# Mutating a nanobody against Sphingomonas RadC

The target is the DNA repair protein RadC from Sphingomonas.

Target sequence: MDYLTFDLRSETNETFRSLYLNARHELLAQDTTAKGTIDAAPFLPREIIGRALEIGATAIIVAHNHPSGDPSPSARDLECTRLLARLCHDLDISFLDHVIVGRGSFVSLRREGALE

Starting nanobody, numbered sequentially rather than by an antibody scheme: QVQLVESGGGSVQAGGSLRLSCAASGSTISDYVMAWFRQAPGKGREGVAVIHIVTMYADAVKGRFTISQDNAKNTLYLQMNSLKPEDTAMYYCAAVLFDRARYNFLDENEFDYWGQGTQVTVSS

The predicted pose of the binder on its target:
Amino acid sequence: MDYLTFDLRSETNETFRSLYLNARHELLAQDTTAKGTIDAAPFLPREIIGRALEIGATAIIVAHNHPSGDPSPSARDLECTRLLARLCHDLDISFLDHVIVGRGSFVSLRREGALE
Amino acid sequence: QVQLVESGGGSVQAGGSLRLSCAASGSTISDYVMAWFRQAPGKGREGVAVIHIVTMYADAVKGRFTISQDNAKNTLYLQMNSLKPEDTAMYYCAAVLFDRARYNFLDENEFDYWGQGTQVTVSS
């Protein structure tokens, strides 16, 4: 695996990162979106999929932080992630993980079984 | 079982830079959550930075330190810039297998494998 690291040290707003990869998991592109407290939707599955198809990516990783410090997924995190994973599956794109970052901690949604 | 050997420590004046290395053998570090800890005299070990898919940093080093790894060389790095006397400590490389969903790098007990440490001394 090519090493892929994000720095999600954002303190006050949720920051979302999308990594677009080829079949060898080499990075093709990355996008970053900051979500304000009143801005509801920087993580939209259709936009991620559209970007992946434009680039020709065959694998995707997403990550974001919770300013609260608690990396536990919200209901919305789970809903959006499951939709993205389903779309990736149907389009033969590997959805590798969604990682949520808290204070001193993180959660892998793939390891938690949330992507089934 | 992974073995870890740190290097790159030394003495430097405040404002200076050092780069620490942690050479790993016996296993591929990409299978692990990798971290740097440090221990100042008379204090407990504290987490400095962690890396796997994402990076996270202790507040005290945010913006000054950068954790990275080179999977081809099986080596973890810590670039330390704008060093301060309070960064003086023994720095340790640590690893734990990435086989569960949740990790807390502030807890040294979460990490199973440790290097011997490398001393960093920052003079004013």
């Amino acid at each position: 695996m090519d090493y892929l690291t994000f720095d999600l040290r954002s303190e006050t707003n949720e920051t979302f990162r999308s990594l677009y990869l080829n079949a060898r998991h080499e990075l093709l592109a990355q996008d970053t979106t900051a979500k304000g407290t009143i801005d509801a939707a920087p993580f939209l599955p259709r936009e991620i999929i559209g970007r992946a198809l434009e680039i020709g990516a065959t694998a995707i990783i997403v990550a974001h932080n919770h300013p609260s410090g608690d990396p536990s997924p919200s209901a919305r995190d789970l809903e959006c992630t499951r939709l993205l994973a389903r779309l990736c599956h149907d389009l033969d794109i590997s959805f590798l993980d969604h990682v949520i970052v808290g204070r001193g901690s993180f959660v892998s949604l793939r390891r938690e079984g949330a992507l089934e | 079982q992974v073995q870890l050997v740190e290097s790159g420590g030394g003495s430097v004046q405040a404002g200076g830079s050092l780069r620490l290395s942690c050479a790993a053998s016996g296993s591929t570090i990409s299978d692990y959550v990798m971290a740097w800890f440090r221990q100042a005299p008379g204090k407990g070990r504290e987490g400095v930075a962690v890396i796997h898919i994402v990076t996270m940093y202790a507040d005290a080093v945010k913006g000054r330190f950068t954790i990275s790894q080179d999977n081809a060389k099986n080596t973890l790095y810590l670039q330390m810039n704008s060093l301060k006397p309070e960064d003086t400590a023994m720095y340790y490389c640590a690893a734990v297998l990435f086989d569960r969903a949740r990790y807390n790098f502030l807890d040294e007990n979460e990490f199973d494998y440790w290097g011997q440490g490398t001393q960093v001394t920052v003079s004013s």

All structures and outcomes here are computed predictions, and none has been checked by experiment.

## Trial 1: V54L+A101L+N104H

In the starting design, our first parent, Val54 of CDR2 lies against target Phe6, Val99, Val101 and Phe106. In CDR3, Ala101 pairs its backbone with target Ser108 and touches Arg111 and Glu112, while Asn104 grazes target Gly104 and Ser105. Predicted affinity after these mutations stands far below the parent's. No reliable complex emerges; the larger side chains may crowd the interface, but none can be singled out.

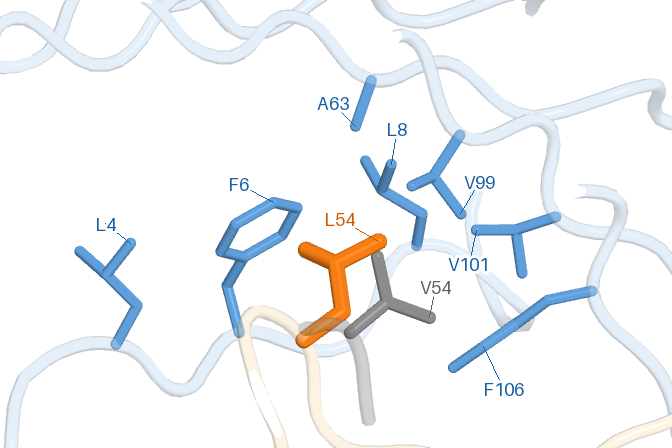
V54L, with the old side chain gray, the new one orange and target residues, including Phe6, Val99, Val101 and Phe106, blue. Throughout, dashed lines are the polar contacts of just the one model drawn; a bond that most other predictions lack is treated as absent in the text.

## Trial 2: Y103H

Tyr103 in CDR3 rests on target Phe106, and their backbones are hydrogen bonded. With histidine here, modelled binding goes down sharply. The nanobody no longer docks convincingly. Histidine could make the same backbone bond, so the larger, less polar tyrosine ring probably matters.

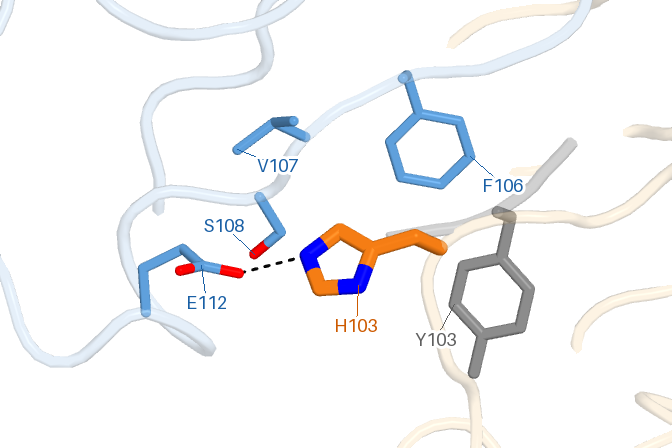
Y103H beside target Phe106, Val107, Ser108 and Glu112.

## Trial 3: L106F

Leu106 in CDR3 sits against target Gly104. Given phenylalanine instead, the binder is predicted to underperform the parent badly. Its placement becomes uncertain, perhaps because a rigid ring fits poorly against this target loop.

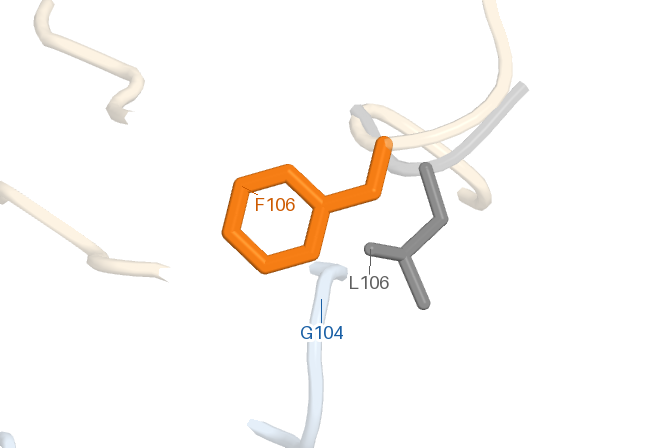
L106F, superimposed on the parent's pose, near target Gly104.

## Trial 4: R102Y+N104Y+F105H

In CDR3, Arg102 hydrogen bonds to target Ser72, touches Val107 and forms a salt bridge with Glu112. Binder Asn104 is peripheral, while Phe105 meets target Gly104 through packing and a backbone bond. The variant's computed affinity decreases greatly. There is no trustworthy pose to inspect. Losing the charge pair is one plausible cause, though the other mutations may contribute.

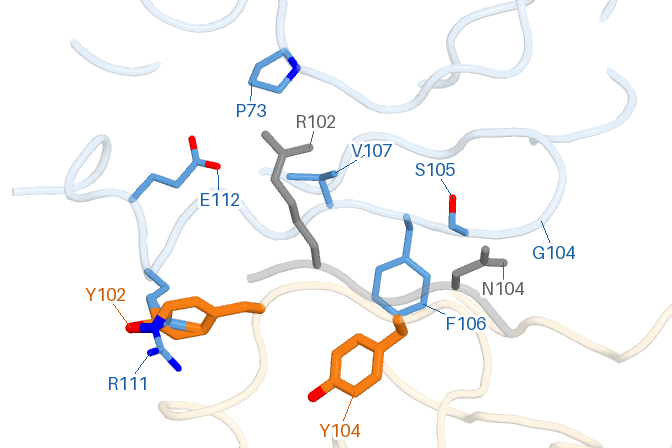
R102Y+N104Y with target Pro73, Gly104 to Val107, Arg111 and Glu112.

## Trial 5: I51V

Ile51 in CDR2 contacts target Thr5, and valine is one carbon smaller. Expected affinity after I51V falls well below the parent's. The binding mode is left unresolved, and the Thr5 contact hardly explains so large an effect.

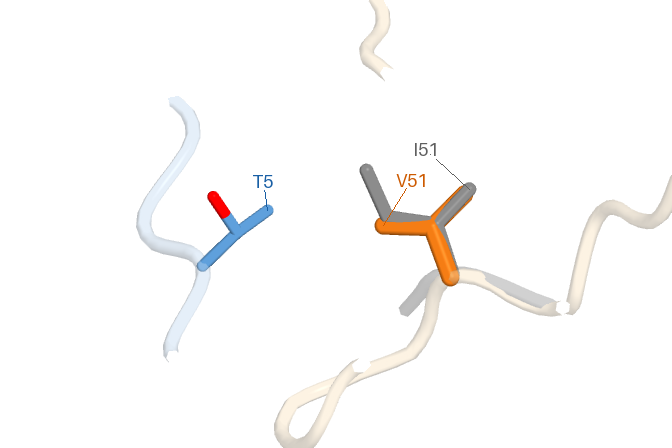
I51V, overlaid on the parent's pose, next to target Thr5.

## Trial 6: V33G+R100N+F105L

Val33 in CDR1 touches target Phe106. In CDR3, Arg100 skims target Arg111, and Phe105 lies backbone to backbone with target Gly104. Predicted binding drops steeply. No dependable complex forms, possibly because trimming binder Val33 and Phe105 removes hydrophobic support around the target strand.

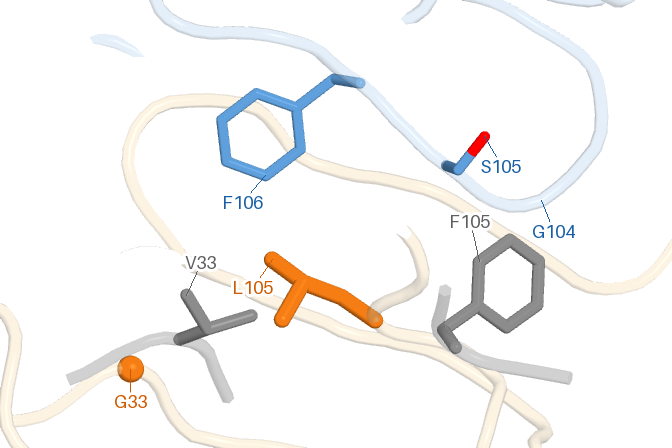
F105L+V33G with target Gly104, Ser105 and Phe106.

## Trial 7: F98L+A101N+Y103S

These mutations all fall in CDR3. Phe98 contacts target Ser108 and Arg111, with a backbone hydrogen bond to the latter, while binder Ala101 and Tyr103 pair with the backbones of target Ser108 and Phe106. In the model, this binder does far worse than the parent. It finds no clear pose. Stripping aromatic rings from the pairing segment could explain that, as could crowding at position 101.

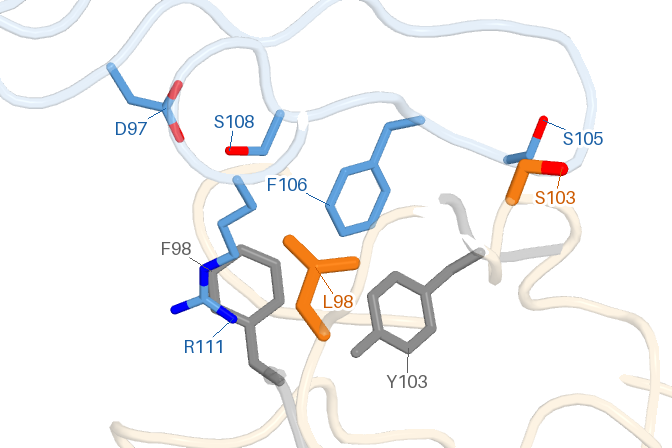
F98L+Y103S near target Asp97, Phe106, Ser108 and Arg111.

## Trial 8: V33L+R100Y+R102K

Binder Val33 meets target Phe106, Arg100 only brushes target Arg111, and Arg102 reaches target Ser72, Val107 and Glu112. The variant's predicted affinity is greatly reduced. Its docking is unreliable, so keeping a positive charge at binder position 102 is not enough in this combination.

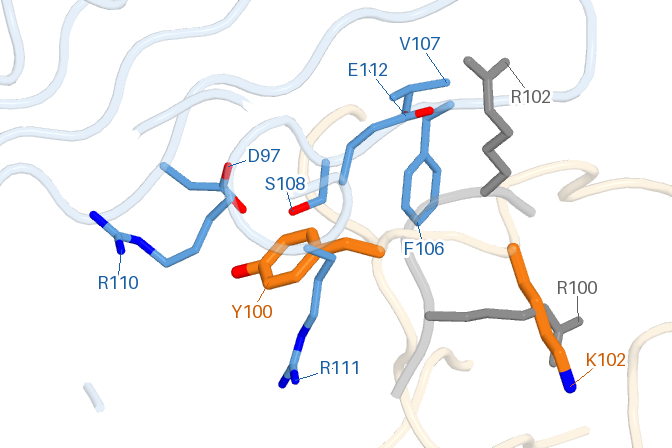
R102K+R100Y, placed on the parent's pose, with target Val107, Ser108, Arg111 and Glu112.

## Trial 9: V33Y

Here Val33, the CDR1 contact with target Phe106, changes alone. Computed affinity after V33Y stands below the parent's. Tyr33 still touches target Phe106, and binder Phe105 now does too, but Met56 loses it. Binder Val54 and Phe98 also let go of target Val99 and Ser108, respectively. The bulky ring seems to disturb its neighbours' packing.

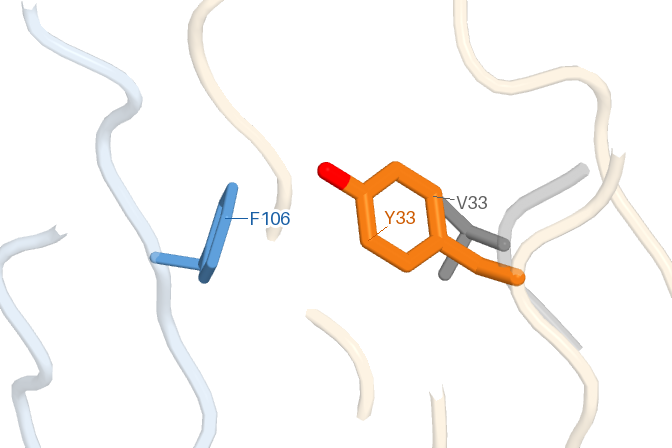
V33Y against target Phe106.

## Trial 10: T55V

Thr55 in CDR2 leans on target Thr5 and shares a backbone hydrogen bond with Phe6. With valine, predicted binding stays about the same, and the parent is kept. Val55 makes the same contacts with a similar shape, suggesting that the threonine hydroxyl contributes little.

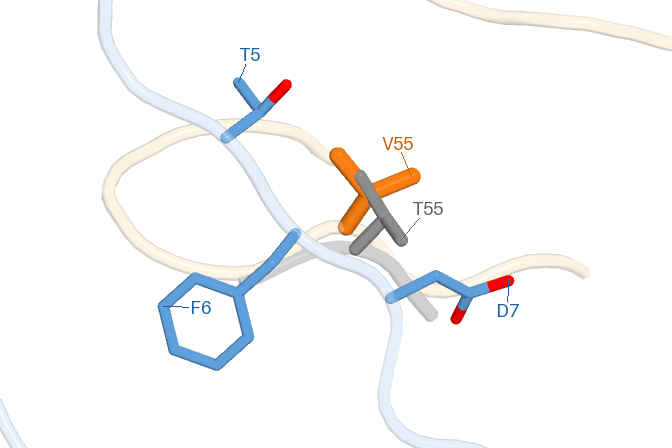
T55V alongside target Thr5, Phe6 and Asp7.

## Trial 11: L106E

Leu106, the CDR3 residue against target Gly104, becomes acidic. This binder is predicted to outperform the parent and takes its place. Glu106 keeps the Gly104 contact, while binder Ile51 and Thr55 leave target Thr5 and the Thr55 backbone bond to target Phe6 opens. Those losses do not explain a gain. More likely, a carboxylate suits the nearby target Arg9 and Arg103 better than leucine or phenylalanine does.

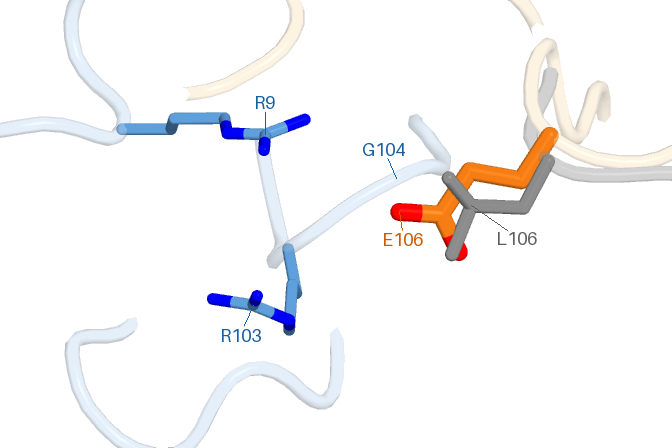
L106E with target Arg9, Arg103 and Gly104.

## Trial 12: N104W

In the new parent, Asn104 of CDR3 rests against target Ser105. The tryptophan variant's modelled affinity decreases steeply. No convincing pose remains. The indole may be too large here, or asparagine may help shape the loop between its backbone-bonded neighbours.

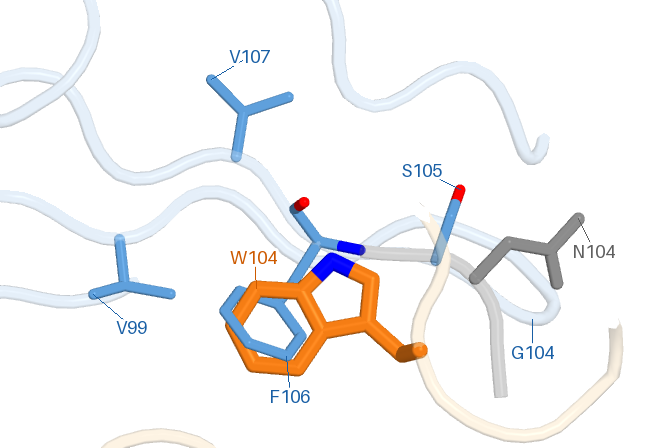
N104W, superimposed on the parent's pose, near target Val99 and Gly104 to Val107.

## Trial 13: D59R+R102A+Y103H

Asp59 in CDR2 forms salt bridges with target Arg9 and Arg103. In CDR3, Arg102 engages target Ser72, Val107 and Glu112, and Tyr103 pairs with target Phe106. Predicted affinity ends up far below the parent's. The complex is poorly defined. Y103H was already damaging alone, and placing arginine near target arginines while removing the Glu112 charge pair may compound that.

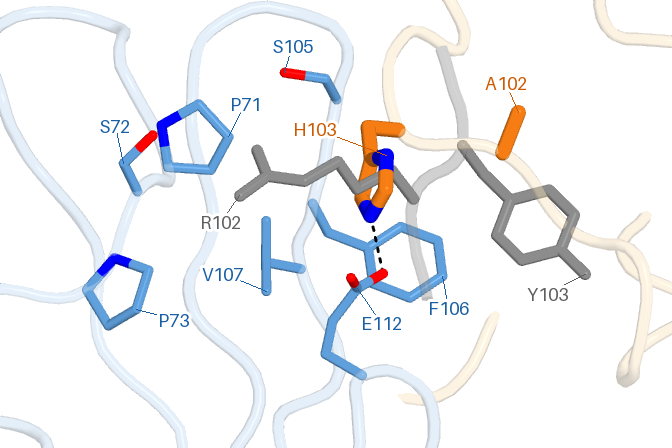
Y103H+R102A with target Ser72, Phe106, Val107 and Glu112.

## Trial 14: I53Y+T55Q+Y57L

Along CDR2, Ile53 touches target Asp97 and Val99, Thr55 now only skirts target Leu4 to Asp7, and Tyr57 contacts target Asp7 with a backbone hydrogen bond to Arg9. Modelled binding goes up, and these mutations join L106E in the parent.

Tyr53 spreads over target Tyr3, Ile61, Leu96 and Asp97, Gln55 lies on target Phe6 and Asp7, and Leu57 adds a backbone bond to target Asp7. Binder His52 gains a hydrogen bond to target Asp97 and packing with Phe106. Binder Val54 trades target Val101 for Ala63, and Met56 releases target Gly104 and Ser105. CDR2 appears to settle into a better fit, although the credit belongs to the set.

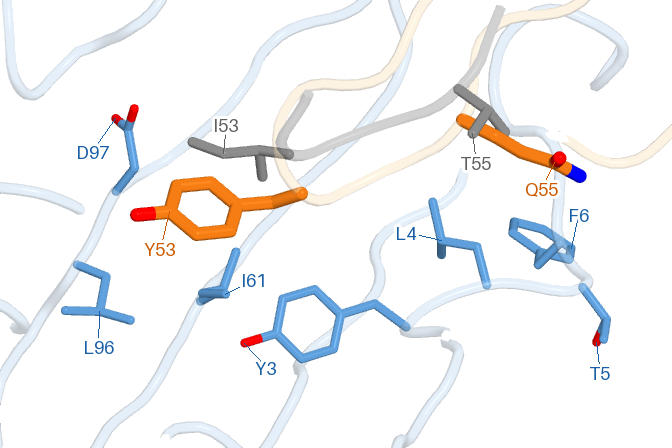
I53Y+T55Q among target Tyr3, Phe6, Ile61, Leu96 and Asp97.

## Trial 15: A58V

Ala58 in CDR2 makes only glancing contact with target Arg9. With valine, the binder is expected to fall far short of the parent. Val58 remains marginal, and binder Leu57 loses its packing on target Asp7. A branched side chain might strain the loop, but the contacts say little about why the penalty is so large.

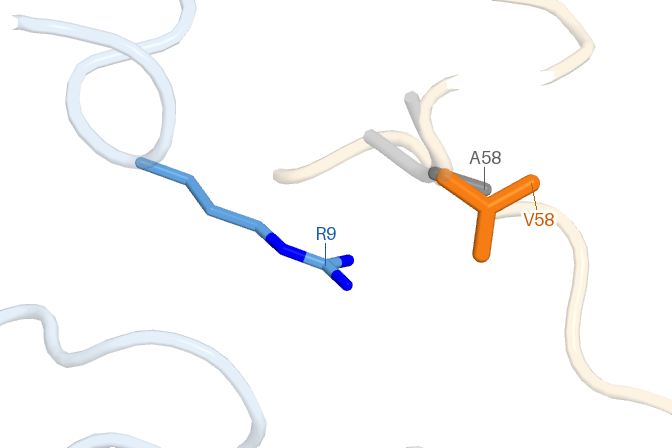
A58V near target Arg9.

## Trial 16: V54I+L57Y+F105L

Binder Val54 touches target Ala63, and Leu57 makes backbone bonds to target Asp7 and Arg9. In CDR3, Phe105 covers target Arg9 and Gly104 to Phe106. The variant's predicted affinity decreases. Ile54 adds contact with target Phe6 and Val99, but Tyr57 loses the backbone bonds, Leu105 no longer reaches target Arg9, and His52 loses its bond to target Asp97. These losses apparently outweigh the extra packing.

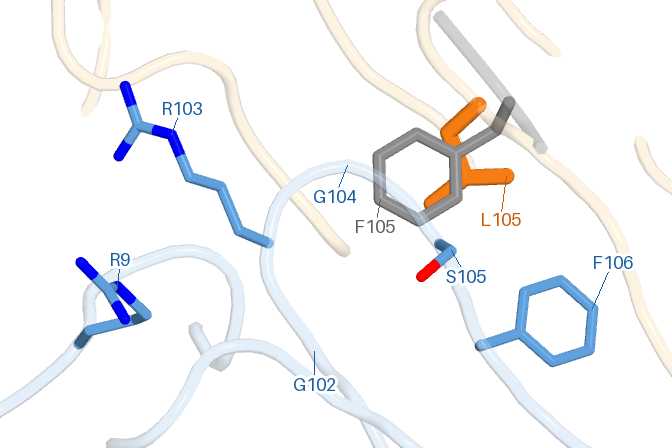
F105L with target Arg9 and Gly102 to Phe106.

## Trial 17: N104R

Asn104 in CDR3 now scarcely meets target Gly104 and Ser105. Computed affinity after N104R stands far below the parent's. As with tryptophan, no credible pose is found, suggesting that this position has little room or helps set the loop's conformation.

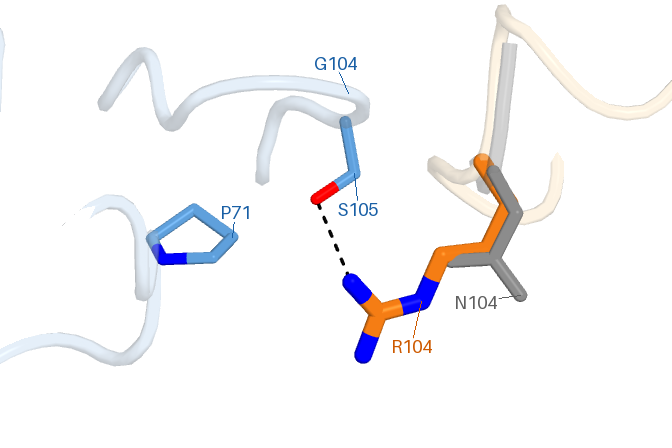
N104R with target Pro71, Gly104 and Ser105.

## Trial 18: Y103T

Tyr103 in CDR3 holds target Phe106 through packing and a backbone bond. With threonine, predicted binding goes down heavily. Both interactions disappear. Binder His52 loses its bond to target Asp97, Tyr53 leaves target Leu96, and Phe105 stops packing against target Gly104, although Met56 picks up target Arg9 and Ser105. Together with Y103H, this suggests that the tyrosine helps seat the whole interface.

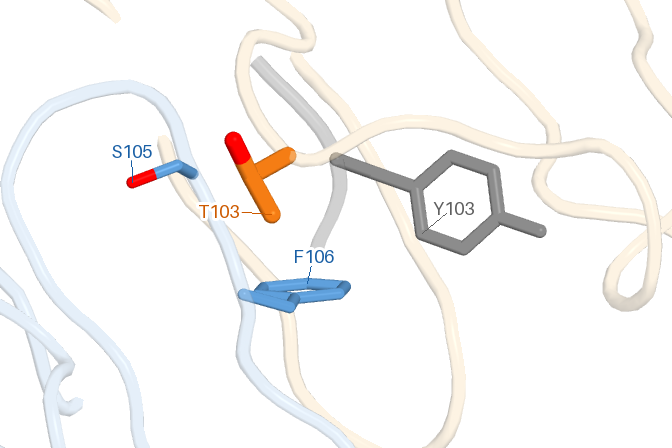
Y103T beside target Ser105 and Phe106.

## Trial 19: Y53I+Q55T+F98Y

In CDR2, Tyr53 covers target Tyr3, Ile61, Leu96 and Asp97, and Gln55 lies on target Phe6 and Asp7; both revert to their starting residues. Phe98 in CDR3, against target Ser108 and Arg111, gains a hydroxyl. The binder is predicted to underperform the parent by a wide margin.

Ile53 makes little contact, while Thr55 regains its backbone bond to target Phe6. Tyr98 hydrogen bonds to target Asp97 as binder His52 stops doing so, and binder Val54 and Leu57 lose packing on target Ala63 and Asp7. Undoing the CDR2 fit is a likely cause, though competition for Asp97 may contribute.

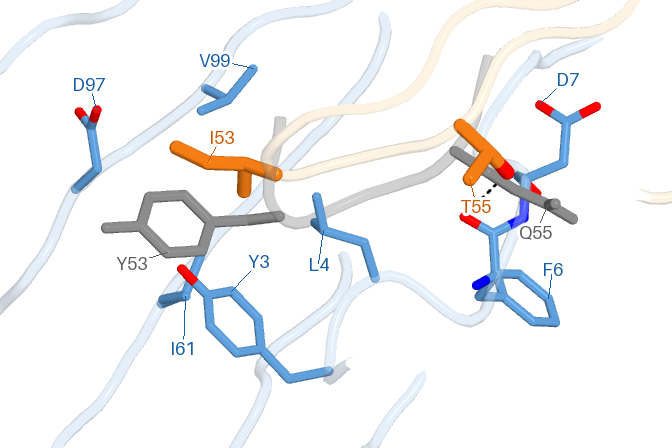
Y53I+Q55T among target Tyr3, Phe6, Asp7, Ile61 and Asp97.

## The design with I53Y+T55Q+Y57L+L106E

The best design is the parent from trial 14, which is predicted to bind far better than the starting nanobody.

Final sequence: QVQLVESGGGSVQAGGSLRLSCAASGSTISDYVMAWFRQAPGKGREGVAVIHYVQMLADAVKGRFTISQDNAKNTLYLQMNSLKPEDTAMYYCAAVLFDRARYNFEDENEFDYWGQGTQVTVSS

In its confidently modelled complex, binder Glu106 forms a salt bridge with target Arg9, consistent with the electrostatic reading of L106E. Binder Arg102 keeps target Ser72 and Val107 but no longer pairs with Glu112. From the framework, Lys62 touches target Ser10, and Gln69 makes a backbone bond with target Met1.

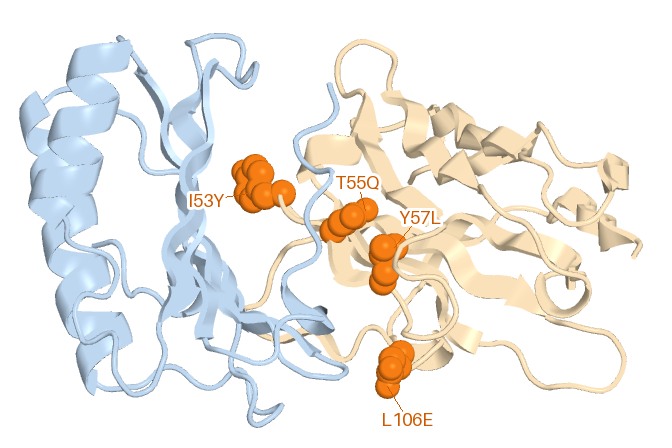
The final complex, with the target pale blue, the binder pale orange and side chains that differ from the start as orange spheres.

## What this target wants from a binder

The predictions favor a CDR3 whose Ala101, Tyr103 and Phe105 pair with the backbones of target Ser108, Phe106 and Gly104. Single mutations support tyrosine at binder position 103, the small asparagine at 104 and an acidic residue at 106, near target Arg9. Aromatic Phe98 and Phe105, compact Ala101 and long, polar Arg102 also look worth keeping, although they change only in combinations.

In CDR2, the favored arrangement combines Tyr53 on the largely hydrophobic patch around target Ile61 with Gln55 and Leu57 along the target's N-terminal segment, leaving His52 to bond with target Asp97. The predictions argue against enlarging binder Val33, Ala58 or Asn104, shortening Ile51, shrinking Tyr103 or putting phenylalanine at position 106.